The target is a probable molybdenum cofactor guanylyltransferase from Eubacteriales.

Target sequence: MKDDGRKNSVENPLCRTAAILAGGKGLRMGQDKQTLSRKGQVLVHSLIGQLQAYFDEIIVVTNSAGLYQGHDVLLTRDKLPSRGPMSGIHAALSVAVSPYIYLTACDMPAFEPELLQLLMAELNSCQPCSGVAVEREFRSRDGSLRLRPEIFHAVYAKSLLAGLREQVLSQRSKVEDFMHATDFHFLKEEKVRQILPDWSVFTNINTPAEAAAAGLDPLTATDHF

Starting minibinder sequence: SEEEEQNAEVLALIREALELEGEEADELFAMALRLMEKLFAEREAAEESEDEREEIHERYEAFVDRVFEEMDDKPVKLTPDVSAVAFAYPNR

Predicted complex (target, then binder):
């Protein structure tokens, strides 16, 4: 059960929908990332439960309906021919009831309410806009400072639908480039580092070694259902 | 084949749900998808070969595409109490 006072501080009436991209191939490792678990609890189920405290609607973009039985979610699948997250973002926005969605992925199962609070506050100050994302610093091989937006744990506007479709059909698949070509607002690294100094919420779980390092249950061939 | 007959049962449930509206339709769609998941999970579990499991998964993805095409890509609303649907709409 969440703290009721914190629920009110992170809510935004323009963003009542959260979406989880759960499409993708886990079969290379013999398992589906949607079944990652800790102490017998499936992580994406825990994520859904946490999001339900802050959102009226939870969308899951997946081909695996059985895993979500008994959960109050709306299932949909990718509709556009694409490899990568852009078609999943389009699918989630297509069915969302709110003008903005909060988006994450099943292989990035951590959730931080303080980050959501920063995103919702920035959305409130910038709307109407294309969205809000965290932007991290990294150094290129030539030594120059580059900024890289995080495409998950980010806010996307439903108004992006036509642009996303055009990008996918034109085979322009980089969400980061699309964000820079639209009216996205970016939370600077300094502000986010105050609440997330280790960036752990943005850690993907892609391998058994990463799962073990994160303290997850050992992966088995039968976790898919 | 047995797989083709079982898949046809899933599609029959989808088509029945398309004749319904509201919560009753949603619950029957959810039941059809659960049956689909169960059938493919059983097929994968029966195979020891990694290559054969990959082929089953490819057929699963194709069948999911077929199911959603039948639904005209309508999203499926899941509910916590699907057991009440099973009593009201026994596998038709």

All structures and effects on binding described here come from computational prediction, not from laboratory measurement.

Would E54F+D65Q mature the affinity of the starting binder, which serves as the template?

Prediction: No, it erodes affinity severely. Both mutations lie in helix 3, where Glu54 has no steady target contact and Asp65 forms a salt bridge with target Arg77. The variant has no reliable bound pose. Losing that charge pair is a plausible cause, but the trial does not separate the mutations.

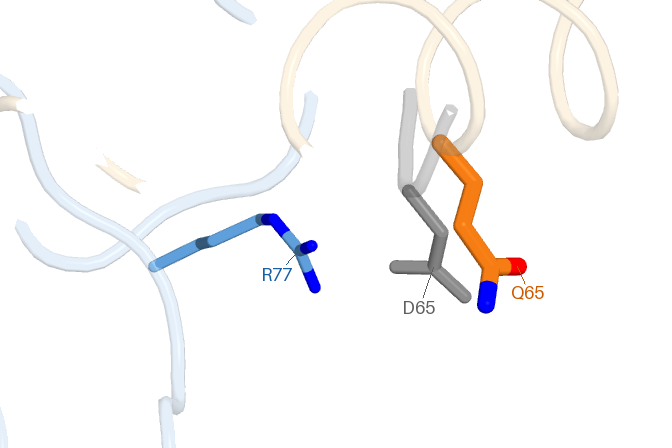
D65Q beside target Arg77, with the old side chain gray, the new one orange and the target in blue. Each close-up shows one of several predicted models, with close polar atoms joined by dashes; the text goes by what most predictions agree on, which may be fewer bonds.

Should E54F+P75L be considered a downgrade from the template?

Prediction: Yes, a steep downgrade. Pro75, in a binder loop, rests against target Leu74 and Val95, and the variant cannot be placed with confidence. Leucine is also hydrophobic but lacks proline's rigid ring, which may matter here. E54F is present again, however, and could contribute to both losses.

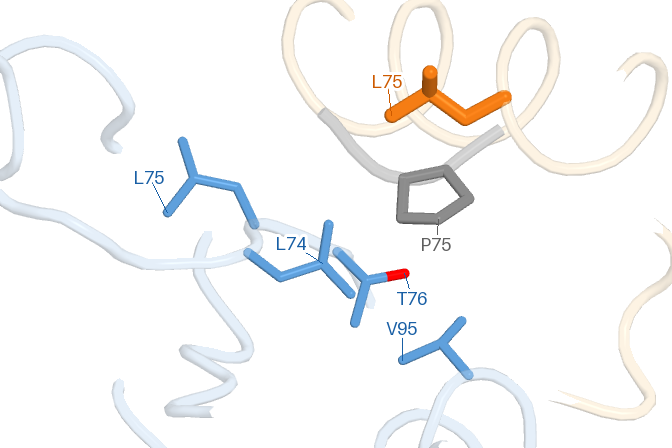
P75L, overlaid on the template's pose, with target Leu74, Leu75, Thr76 and Val95.

Would the V76Q variant bind better or worse than the template?

Prediction: Far worse. Val76, in the binder's strand, makes a backbone hydrogen bond with target Leu75, and with glutamine no convincing complex emerges. Glutamine could make the same bond, so the effect may be indirect: beta-branched valine favors the extended shape that strand pairing requires.

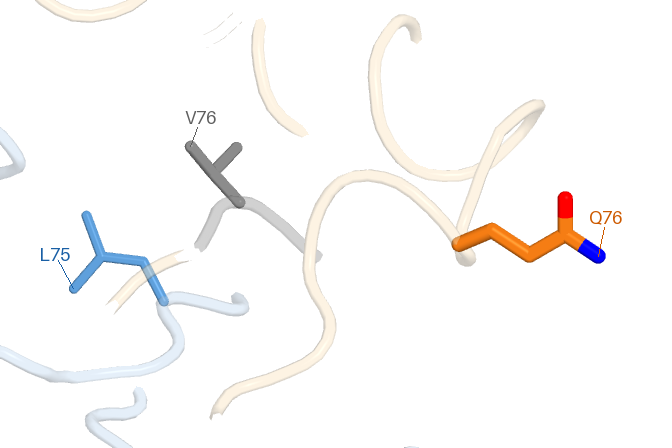
V76Q, overlaid on the template's pose, with target Leu75.

Would E37A count as an affinity-maturing mutation?

Prediction: No, affinity falls sharply. Glu37 in helix 2 lies against target Ser64, Ala65 and Gly66 and hydrogen-bonds to the backbone of Ala65. The alanine variant finds no dependable pose. A carboxylate suits the exposed backbone amides at the start of a helix, and alanine probably leaves this target site unsatisfied.

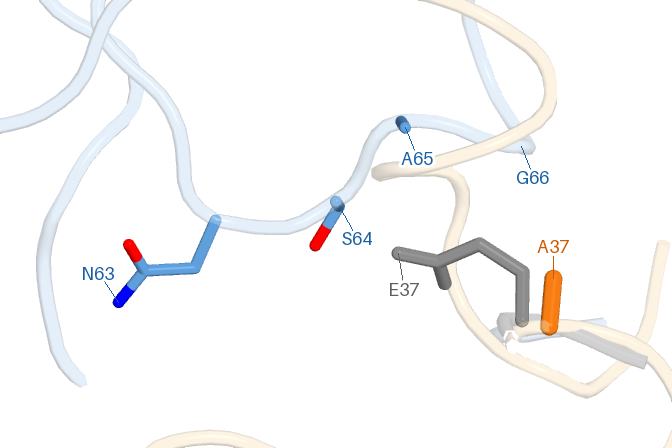
E37A, overlaid on the template's pose, with target Asn63 through Gly66.

Is F68Y a step down from the template?

Prediction: No, a large upgrade. Phe68 in helix 3 packs against target Arg77; tyrosine keeps that contact and also reaches target Thr76. Its hydroxyl may suit this polar surface better than a bare ring. Elsewhere, binder Arg34 gains contact with target Ala65 and Gly66, and binder Glu50 forms a salt bridge with target Arg28, while binder Leu78 loses touch with target Gln69. This variant becomes the template.

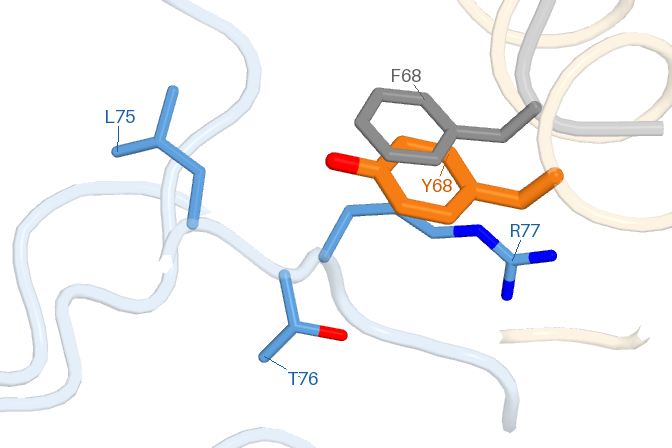
F68Y with target Leu75, Thr76 and Arg77.

Would V64R make binding stronger or weaker than in the template?

Prediction: Neither; about the same. Val64 in helix 3 touches target Asn63 and Arg77. Arginine keeps the Asn63 contact but puts a positive charge near Arg77. The pose shifts: binder Glu37 gains packing against target Ala65, while the losses include binder Tyr60's hydrogen bond to the target Asn63 backbone. The interface seems to absorb the mutation without benefit, and the template keeps valine.

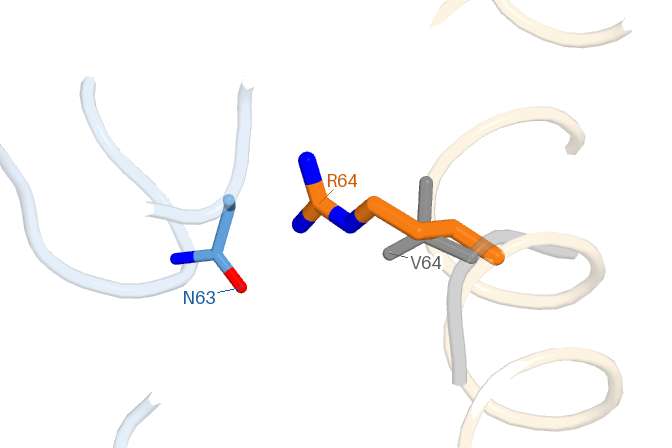
V64R with target Asn63, the old binder overlaid on the new pose.

Does E54D mature affinity?

Prediction: No, it erodes affinity greatly. In the current template, Glu54 of helix 3 leans on target Arg28, whereas aspartate holds no lasting contact. Binder Arg34 also loses target Ala65 and Gly66, and binder Tyr68 loses target Thr76. Since the charge is unchanged, shorter reach is a likely explanation.

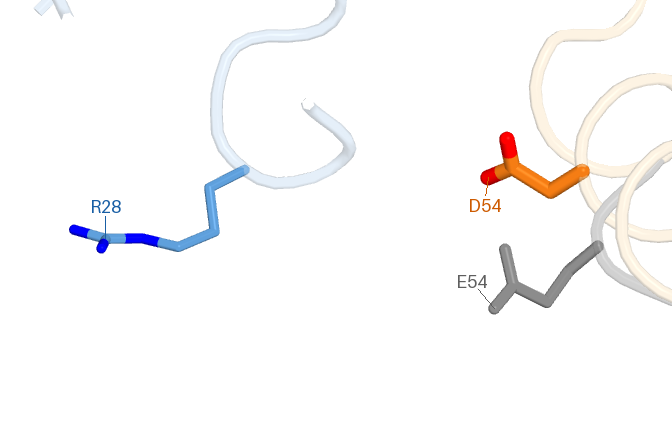
E54D with target Arg28.

Should E37F+P80N be regarded as a downgrade?

Prediction: Yes, a major one. In the template, Glu37 hydrogen-bonds to the backbone of target Ala65 and Gly66, and Pro80 in helix 4 touches target Asp72. The variant yields no trustworthy pose. Phenylalanine, like alanine earlier, cannot accept those hydrogen bonds, although replacing the proline may also contribute.

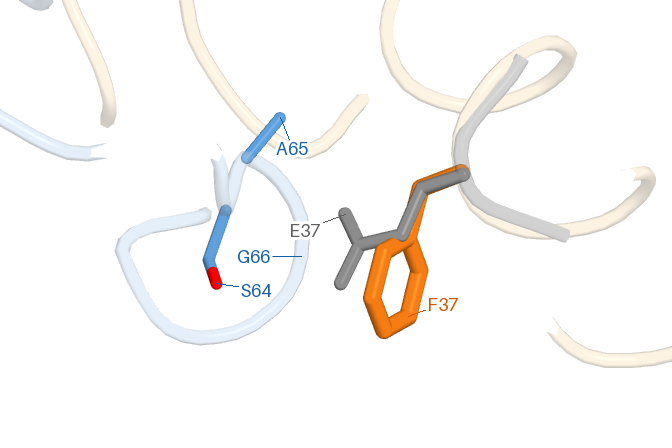
E37F, overlaid on the template's pose, with target Ser64, Ala65 and Gly66.

Would the E61D variant hold the target better or worse than the template?

Prediction: Worse. Glu61 in helix 3 lies along target Lys25 and hydrogen-bonds to the backbone of target Gly26. Aspartate preserves the bond but loses the packing. The pose moves, and among other changes binder Tyr60 gives up its hydrogen bond to target Asn63. The shorter side chain may reach this loop only at the expense of neighboring contacts.

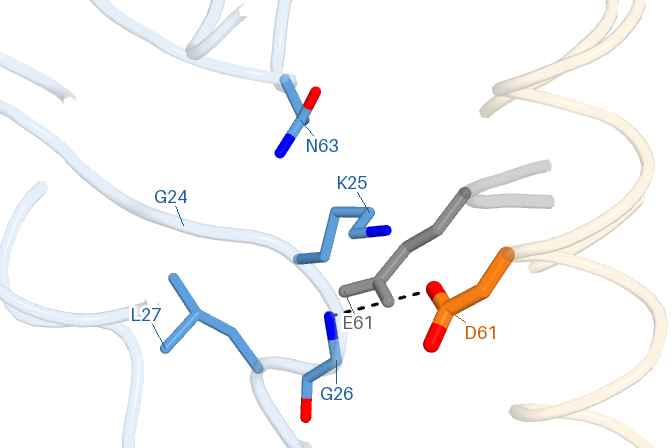
E61D with target Gly24 through Leu27 and Asn63.

Would K74D be considered an affinity-maturing mutation?

Prediction: No, affinity drops steeply. Lys74 sits in the binder loop next to Pro75 and has no consistent partner on the target, yet the aspartate variant cannot be positioned reliably. The contacts do not explain why this charge reversal costs so much.

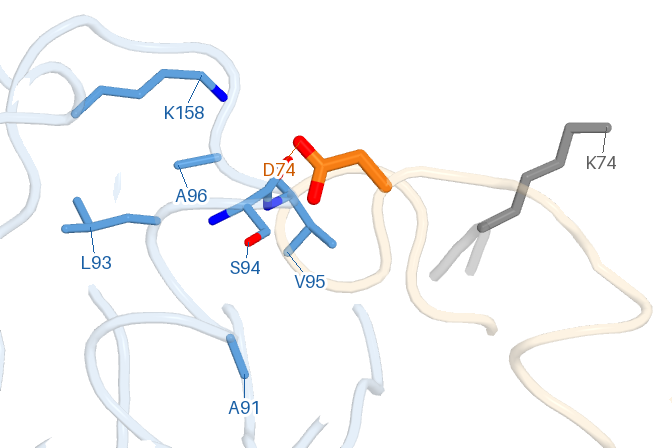
K74D, overlaid on the template's pose, with target residues including Ser94, Val95 and Lys158.

Does L78R amount to a downgrade from the template?

Prediction: Yes, a severe one. Leu78, on the binder's strand, nestles among target Tyr68, Val73 and Leu75, and its backbone hydrogen-bonds to that of Val73. With arginine, no credible complex appears. This largely hydrophobic patch probably cannot accommodate a long, charged side chain.

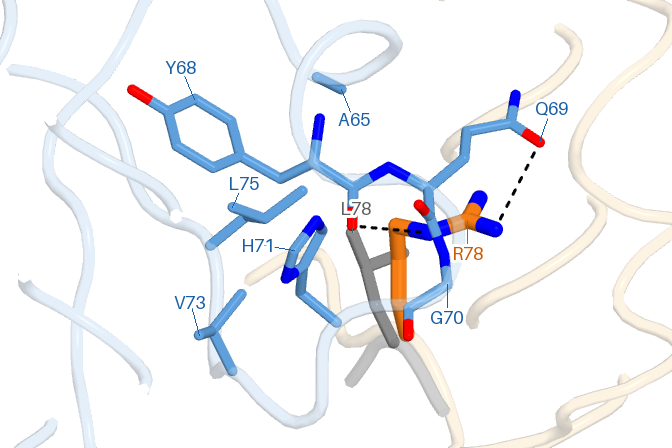
L78R with target residues including Tyr68, Gln69, Val73 and Leu75.

Would the P75S variant bind more or less tightly than the template?

Prediction: Far less tightly. Pro75, which covers target Leu74 and Val95, is replaced alone this time, and the pose again becomes uncertain. Serine is small, polar and more flexible. Together with the less clear-cut leucine trial, this suggests that proline supplies both a nonpolar surface and a fixed loop shape leading into the strand.

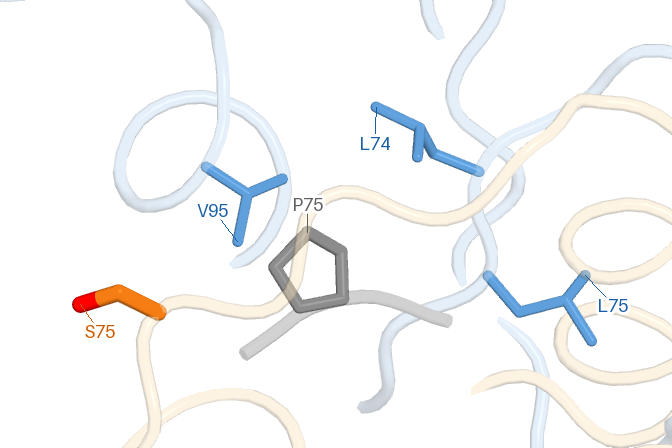
P75S, overlaid on the template's pose, with target Leu74, Leu75 and Val95.

Is L78D a mutation that matures affinity?

Prediction: No, it erodes affinity badly. Where leucine fits against target Tyr68, Val73 and Leu75, aspartate leaves the binder without a well-defined placement. Both positive and negative replacements fare poorly, which points to a need for nonpolar packing, since burying either charge means stripping away its water.

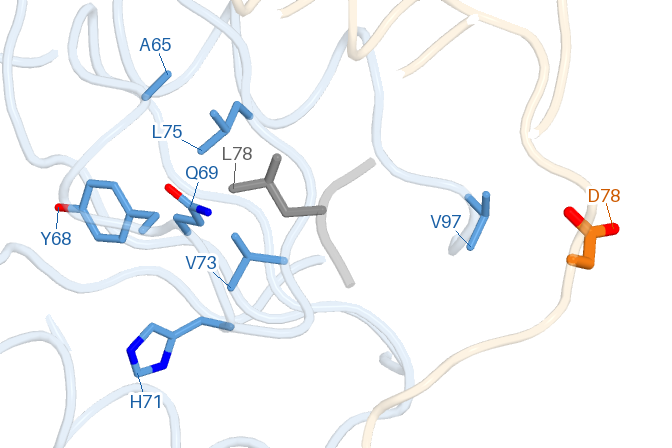
L78D, overlaid on the template's pose, with target residues including Tyr68, Val73 and Leu75.

Should E50D be considered a downgrade from the template?

Prediction: No, an upgrade. Glu50 in helix 3 forms a salt bridge with target Arg28, while aspartate makes no persistent contact and nothing is gained elsewhere. The contacts do not account for the improvement, but evidently a modelled salt bridge is not always worth keeping. E50D joins F68Y in the template.

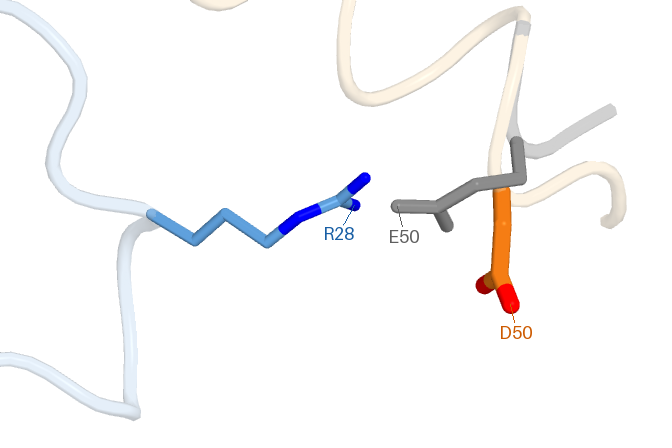
E50D with target Arg28.

Would the R34F+P90V variant bind better or worse than the template?

Prediction: Better. Arg34 in helix 2 contacts target Ala65, Gly66 and Gln69 and hydrogen-bonds to Gln69. Phenylalanine gives up that bond, keeps the packing and adds target Phe225. In helix 4, Pro90 has no regular target contact, whereas valine also meets Phe225. The pose shifts, bringing binder Lys38 against the same ring and binder His57 against target Gly26, while binder Val64 loses its packing and binder Tyr60 its hydrogen bond. A hydrophobic cluster around target Phe225 plausibly explains the gain, though neither mutation can be credited alone. Both are carried forward.

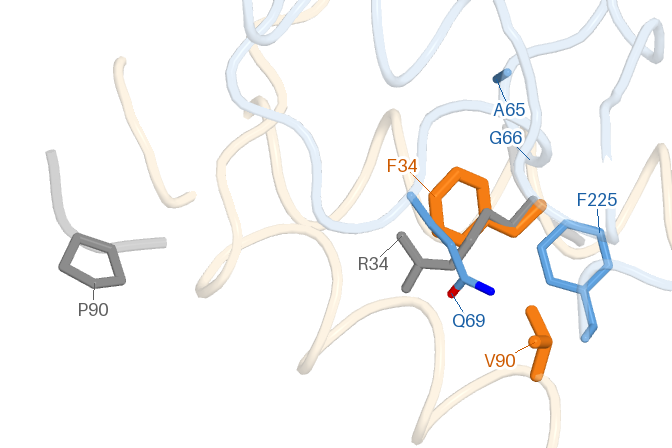
R34F+P90V with target Ala65, Gly66, Gln69 and Phe225.

The best design overall carries R34F+E50D+F68Y+P90V. It has a confidently modelled interface and is predicted to bind far better than the start.

Final sequence: SEEEEQNAEVLALIREALELEGEEADELFAMALFLMEKLFAEREAAEESDDEREEIHERYEAFVDRVYEEMDDKPVKLTPDVSAVAFAYVNR

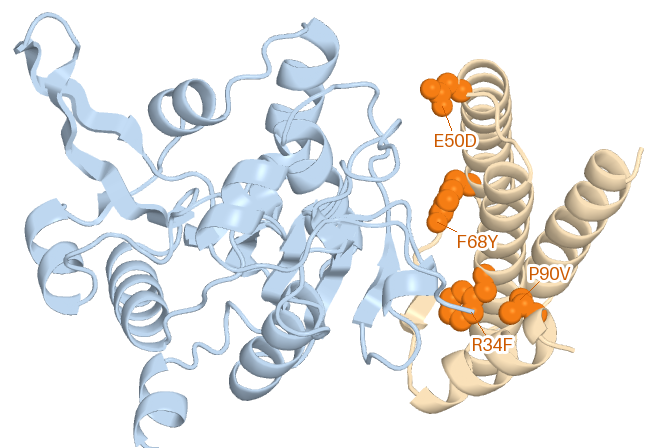
The whole final complex, with the target pale blue, the binder pale orange and the side chains that differ from the start as orange spheres.

What does this target want from a binder?

The predictions favor a short binder strand whose Val76 and Leu78 pair with the backbone of target Leu75 and Val73. It does best with proline leading in at 75, a strand-forming residue at 76 and a hydrophobic side chain at 78. In helix 2, they favor glutamate at 37 to meet the backbone of target Ala65 and Gly66. In helix 3, they favor tyrosine at 68 against target Arg77 and the full length of glutamate at 54 and 61, while the shorter aspartate is preferred at 50. Binder Asp65, which pairs with target Lys25 and Arg77 in the final model, is probably worth keeping. Binder Phe34 and Val90, tested only together, offer nonpolar surface to target Phe225.

The predictions argue against a charge at binder position 78, polar replacements at 75 or 76, removing the carboxylate at 37, and aspartate in place of Lys74. Arginine at 64 is tolerated but brings no expected gain.